# A helical minibinder against a DUF1697 domain-containing protein

The target is a DUF1697 domain-containing protein, of which the sequence below may represent a single domain. Its binding site combines a glycine-rich loop, several strands and neighbouring helices, and it carries a number of basic side chains.

Target sequence: MIPFISLIRGINVGGHKKITNDALRALYEGLGFEKVQIYIQSGNVVFQSIESDTLLMESKIEAEIQRVFGFSVRVFLRTAQEWASILNNNPFLKNRNEDETKLHVTFISEIPAEIAMKEWGKVKDPLDEAVVVGREIFIFCPNGYGRTKFSNNFLEKKLKVAATTRNWKTIQKLAEMATQIIGTSEKHAIY

Starting binder, 65 residues: MDKDEAEDLIERLEILLQDMEPPNYELKQSAGNSKAYELYKEFNKLFKEFKKPVDKMIRILLKMI

Here is the predicted structure of the unmutated complex.
Amino acid sequence: MIPFISLIRGINVGGHKKITNDALRALYEGLGFEKVQIYIQSGNVVFQSIESDTLLMESKIEAEIQRVFGFSVRVFLRTAQEWASILNNNPFLKNRNEDETKLHVTFISEIPAEIAMKEWGKVKDPLDEAVVVGREIFIFCPNGYGRTKFSNNFLEKKLKVAATTRNWKTIQKLAEMATQIIGTSEKHAIY
Amino acid sequence: MDKDEAEDLIERLEILLQDMEPPNYELKQSAGNSKAYELYKEFNKLFKEFKKPVDKMIRILLKMI
């Protein structure tokens, strides 16, 4: 069983794309995913599956949401191992000691093409910083996220990818939840 | 306001709501502090009232695109 974290972009806001946590849990369980847990209303789902094809899993979730709820969403899937790497390699924490409340991570659908990364290299901001690492963009906004240029829409246009963003606190909480659903025998408690 | 500006503002409001949403109730109850639990309930109620006008702004912006 592989533990996964899935993020859904843009549900439960504006009175649109409404999905209750119970309905979302039932949808994921109906796809054969196990130990489904949901964190807050923004579409953060932790679960286990024997399936390892993340693109297929994303497509299945997206298709089932369309079938059951009648609207389209984008889903961003990572393994718990990938999530742990994100936690351990935030450039604003690993070599810097920045305020965690000012950190966000944008998850993107694919590694950006070389031409898009060249255009990305031209992007400047006097205060806010964004670092592309694989399929994540680590964002630091010392004055808060609310007016940063590094919105999902901007990043999608610049990098030619789909994107969704979460604050660092949510990323940490989802890691905790993924660890808890593993149903671990404690290593020390082998007996 | 043009379509791109409206889309951008919708997204910023969505992220604001994500950043402000309080943790799940279960975590606060497990703390074993009845005063902290009551403060959490009051905060969560206020957050829900705060979310209503923000959702309305998003709905208006969606009509522009």

In the starting design, helix 1 of the binder runs from target K157 and N153, past Y145 and T165, to Y39 and I40. Helix 2 lies against the target's glycine-rich loop, from N12 to H16. Nothing here has been assayed: all structures and all effects on binding are computed predictions. Each step makes one or more replacements in the best design so far and is compared with that design.

## The middle of helix 1 and the glycine-rich loop

After Q18D + D55K + I58H, the binder is predicted to bind much as before. In the starting design, Q18 hydrogen-bonds to target R166, while D55 and I58 rest against target G14. The variant cannot be placed on the target with confidence, so its contacts offer no explanation, and the starting design is retained.

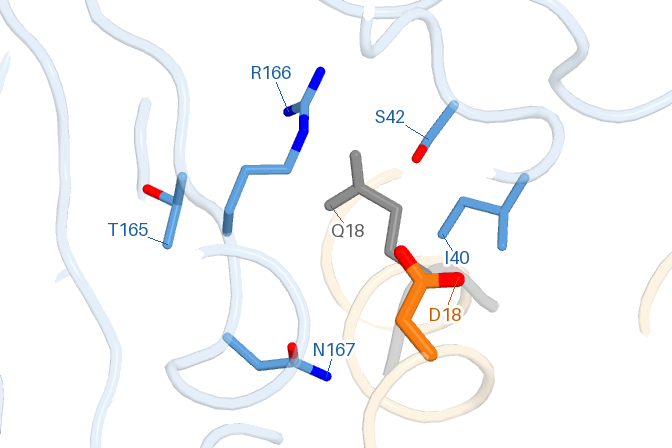
The Q18D replacement, with the old side chain in gray, the new one in orange and target residues, including S42 and R166, in blue. Here and below, any dashes link polar atoms that lie close in one sampled model; the discussion ignores those that don't recur across predictions.

Consider R12I + E21D + L27Y, which is predicted to worsen binding. Binder R12 donates hydrogen bonds to the target backbone at G146 and T148, E21 bonds to the backbone of target Q41, and L27 only grazes target K173. An isoleucine side chain cannot supply the arginine's bonds, but with no reliable pose and three simultaneous replacements, the cause remains uncertain.

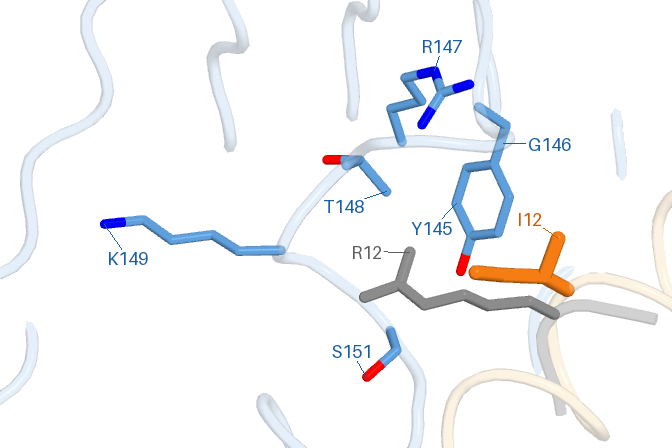
The R12I replacement beside target G146, R147 and T148.

With I15M + Q18E + E21Q in place, the binder far outperforms the best design so far in predicted binding. The pose shifts. Whereas I15 touches target Y145 and T165, the longer, more flexible methionine also reaches H104 and R166. Binder E18 exchanges the glutamine's bond to target R166 for one to S42, and its backbone bonds to target N167 and K169. Position 21 leaves target I40 and Q41 for a backbone bond to K169, and binder E7 gains a salt bridge with target R9. Fuller packing by methionine plausibly contributes, although no replacement is tested alone. All three are carried forward.

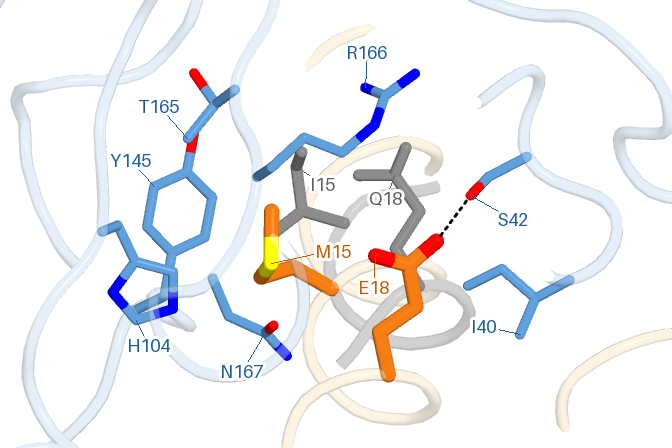
The I15M and Q18E replacements among target S42, H104, Y145, T165 and R166.

After R12K, the binder is expected to bind more loosely. Lysine preserves the bonds to the target backbone at G146 and T148 and adds contact with Y145. Elsewhere, despite some gains, binder E7 loses its salt bridge with target R9 and binder D8 lets go of target N153. The cost may therefore arise further along the helix.

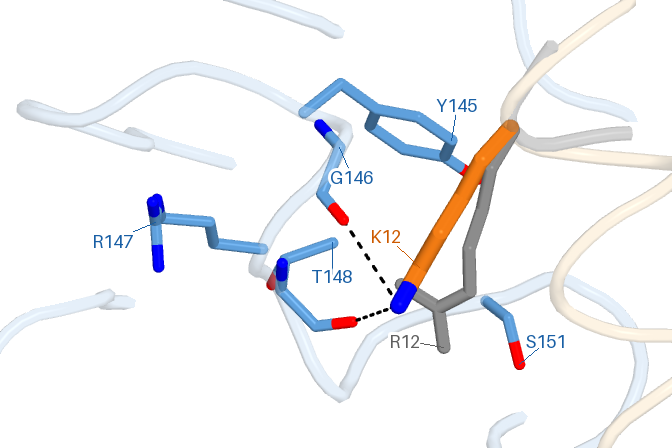
The R12K replacement beside target Y145, G146 and T148.

Consider D55N, which is predicted to leave binding unchanged. In the current pose, neither aspartate nor asparagine at this helix 2 position holds a lasting contact with the target, which probably explains why removing the charge matters little. D55 stays.

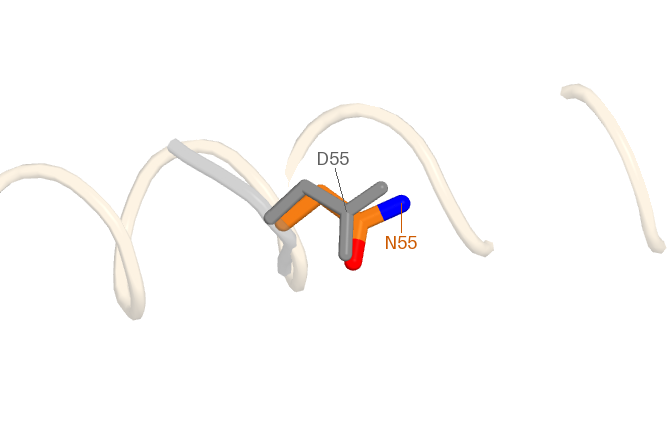
The D55N replacement, with no target residue near enough to be drawn.

With E18Q in place, the binder roughly matches the best design so far in predicted binding. Returning to glutamine gives up the hydrogen bonds to target S42 and K169, while the binder backbone still bonds to N167. The charge at position 18 thus seems dispensable in this setting, although E18 is kept.

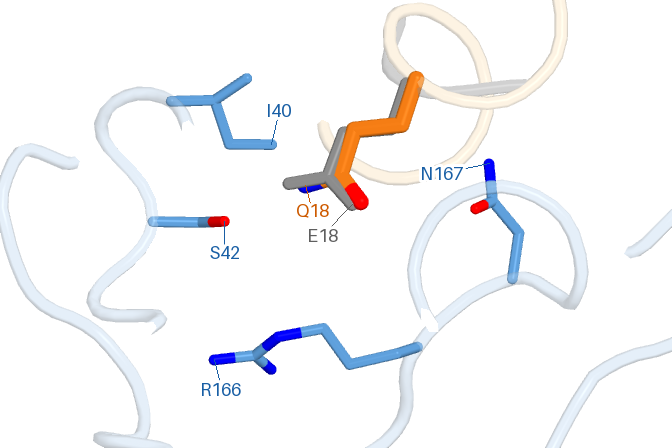
The E18Q replacement near target S42, R166 and N167.

After R59S, the modelled binding is weaker. The arginine on helix 2 lies against target G14, whereas the much shorter serine hydrogen-bonds to target H16. Helix 1 also rearranges its contacts, with binder E11 trading its bond to target N152 for one to that residue's backbone, and binder E18 moving from target S42 to T170. Either local or distant changes could be responsible.

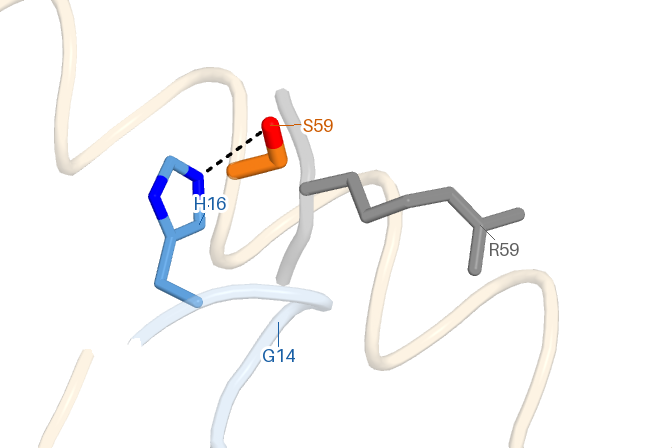
The R59S replacement beside target G14 and H16.

## The N-terminal turns of helix 1

Consider E11Y, which is predicted to worsen binding greatly. Binder E11 forms a salt bridge with target R9 and a hydrogen bond with target N152, and the tyrosine variant has no dependable pose. A bulky, neutral ring is probably a poor substitute for a carboxylate among these hydrogen-bond donors.

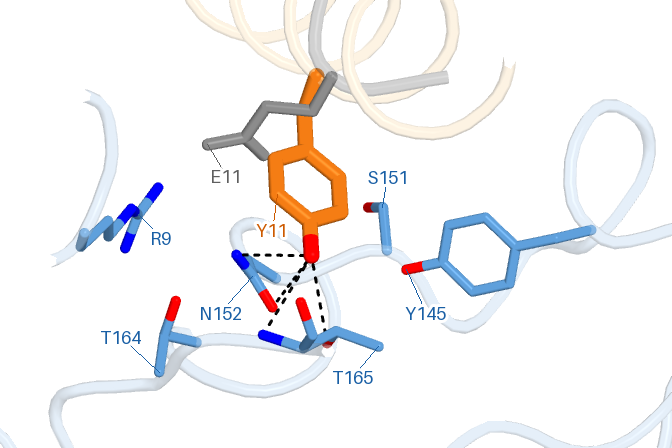
The E11Y replacement among target R9, S151 and N152.

With E7K + D8S + E11D + R12K in place, the binder is predicted to outperform the best design so far. The pose shifts again. Binder D11 keeps the salt bridge with target R9, sits against S151 and N152, and bonds to the backbone of N152 and N153, an arrangement well suited to a short carboxylate at the start of a target helix. Binder K7 rests on target N153 without the former bridge to R9, S8 bonds to target S151 but no longer to N153, and K12 retains the bonds to target G146 and T148.

Since R12K alone is unfavourable, its effect seems either to depend on its neighbours or to be outweighed by them. All four replacements are carried forward.

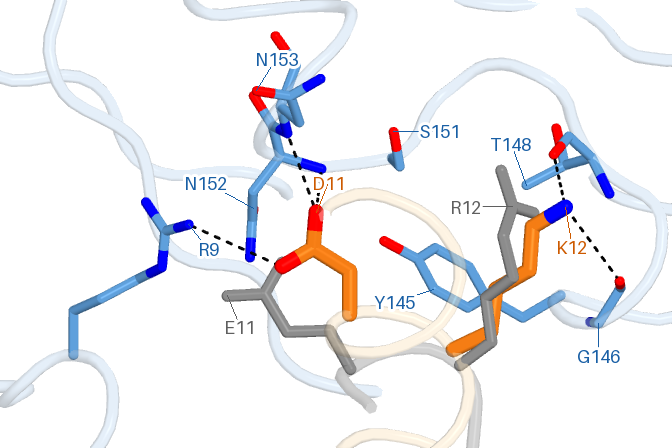
The R12K and E11D replacements among target R9, Y145, G146, N152 and N153.

## Helix 2 and the flanks of helix 1

After E18Q + N24D + D55E, the binder is expected to bind more loosely. Q18 reproduces the glutamate's contacts with target R166, N167 and T170, and position 24 loses only a faint contact with target Y39 and I40. In the current pose, however, binder D55 again bonds to the backbone of target G14, which the longer E55 merely brushes. Binder K51 also loses its bond to the backbone of target N12, so suspicion falls on the loop contacts.

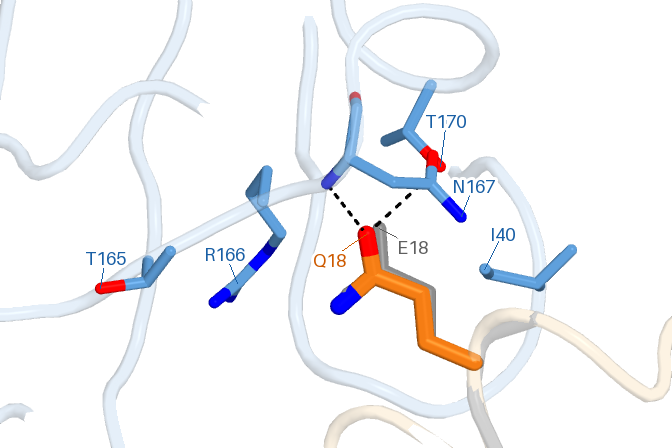
The E18Q replacement beside target R166, N167 and T170.

Consider D55A, which is predicted to weaken binding. The alanine side chain cannot hydrogen-bond to target G14, and the bond from binder K51 to target N12 disappears once more, although binder I58 gains contact with target V13. Aspartate appears to secure the loop in this pose, unlike the earlier pose, in which it is disengaged and D55N is tolerated.

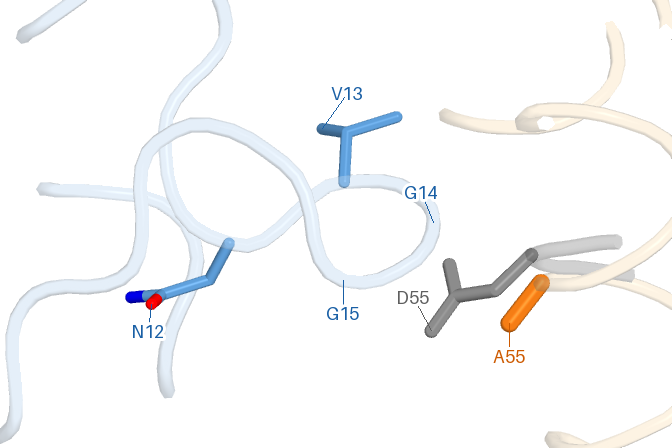
The D55A replacement beside target N12, V13, G14 and G15.

With E26K in place, the binder's computed binding matches that of the best design so far. Neither side chain engages the target steadily in this comparison, which may be why even a charge reversal is tolerated. E26 is retained.

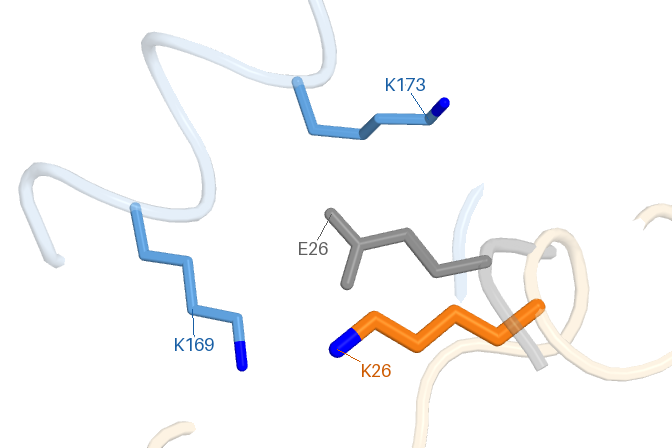
The E26K replacement near target K169 and K173.

After D4T, the binder is predicted to bind less tightly. Binder D4 forms a salt bridge with target K157, and its backbone bonds to target N153. Threonine offers only a hydrogen bond to K157, suggesting that a neutral hydroxyl cannot make up for the charge pair at this end of the helix.

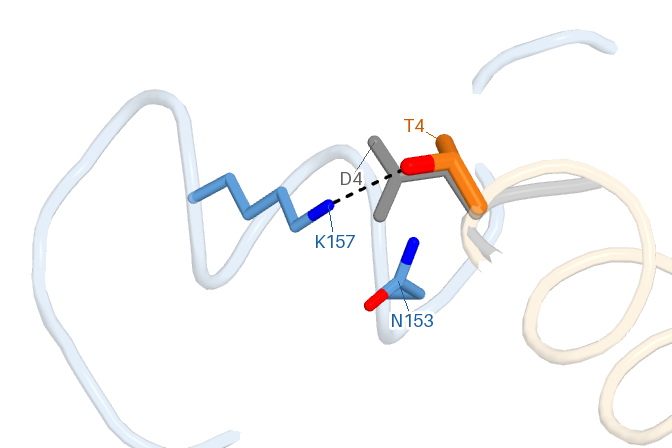
The D4T replacement beside target N153 and K157.

Consider E18D + Y25W + R59P, which is expected to worsen binding. The shorter D18 bonds to target S42 instead of engaging R166, N167 and T170. Binder W25 reaches target K173, M177 and Q180, where the tyrosine has no stable partner, and P59 keeps contact with target G14 but loses H16. Proline may also strain helix 2. The new tryptophan contacts do not rescue the combination, whose individual effects cannot be separated.

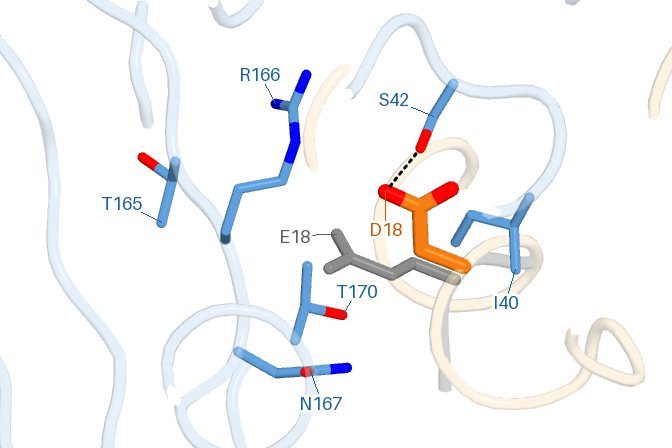
The E18D replacement among target S42, R166, N167 and T170.

With P22V in place, the binder outperforms the best design so far in predicted binding. Proline scarcely reaches target I40, whereas valine settles against target K169. Nearby, binder Q21 gains a bond to the backbone of target Q41, and binder Y25 meets target I40. Valine offers a nonpolar surface to the lysine's aliphatic stem and restores a backbone amide hydrogen, which may help the whole segment to seat. The replacement is carried forward.

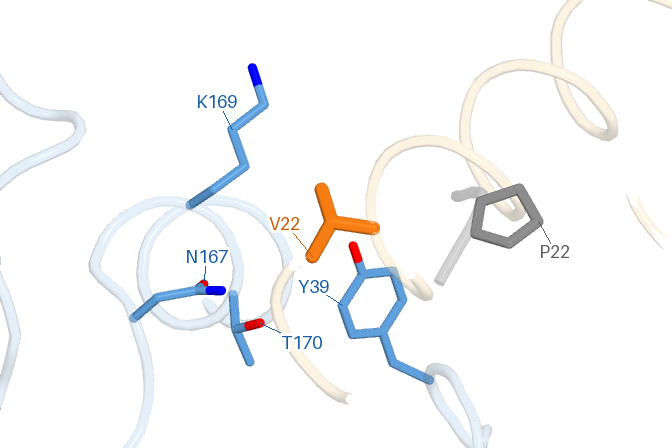
The P22V replacement, with the old binder laid onto the new pose, near target Y39, N167, K169 and T170.

## Side chains facing target N153 and G14

After K7Y, the binder is predicted to bind as before. Lysine and tyrosine both lean on target N153, so this contact seems to require neither a positive charge nor a ring. K7 stays.

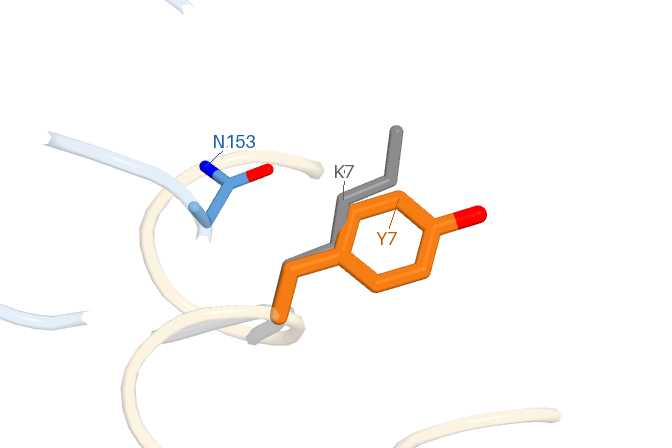
The K7Y replacement beside target N153.

Consider R59S in the present background, where it is predicted to leave binding about the same. Arginine touches target G14 and bonds to its backbone, while serine only skims G14 and H16. The contacts do not explain why this loss is tolerated when the same replacement is unfavourable earlier. R59 is kept.

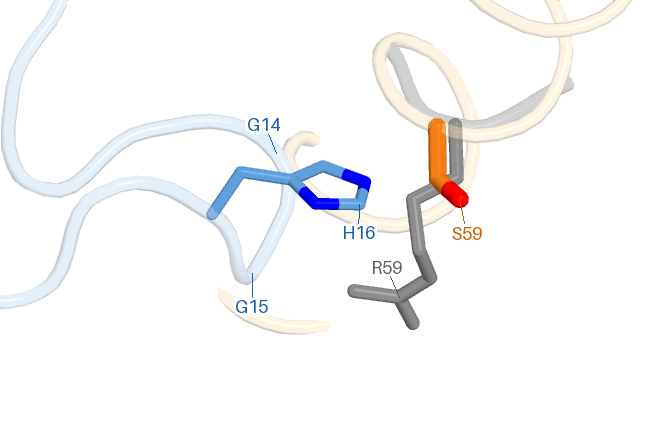
The R59S replacement near target G14, G15 and H16.

With S8D in place, the binder is expected to match the best design so far. Aspartate keeps the serine's hydrogen bond to target S151 and adds one to N153, but binder D4 loses its own bonds to that asparagine. Gain and loss may cancel, and S8 is retained.

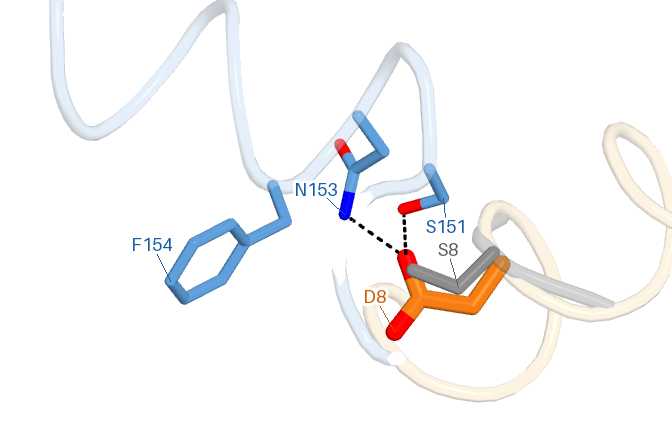
The S8D replacement beside target S151, N153 and F154.

## The interface as a whole

The best design overall is the one produced by the P22V step. It differs from the start by E7K + D8S + E11D + R12K + I15M + Q18E + E21Q + P22V, has a confidently modelled interface and is predicted to bind far better than the starting binder.

Final sequence: MDKDEAKSLIDKLEMLLEDMQVPNYELKQSAGNSKAYELYKEFNKLFKEFKKPVDKMIRILLKMI

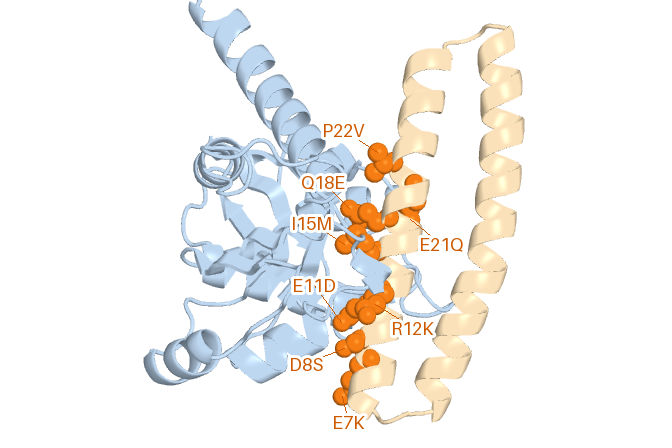
The final complex, with the target in pale blue, the binder in pale orange and side chains that differ from the start as orange spheres.

The predictions favour a binder whose first helix presents acids to the target's basic residues, at position 4 for K157 and at position 11 for R9 and the neighbouring N152. They also favour a long hydrogen-bond donor at binder position 12 for the target backbone at G146 and T148, and a flexible hydrophobic side chain at position 15 against target H104, Y145 and T165, although both inferences rest on combined replacements. Valine is preferred to proline at position 22, beside target K169. On helix 2, aspartate at position 55 is favoured when the pose brings it against target G14.

Binder position 18 accepts glutamate or glutamine, and positions 7, 8 and 26 tolerate the single replacements tried. The changes to avoid, according to the predictions, are an aromatic ring at position 11 above all, followed by removal of the acid at position 4 or at an engaged position 55. Lysine at position 12 and serine at position 59 call for caution, because their predicted outcomes vary with the rest of the binder.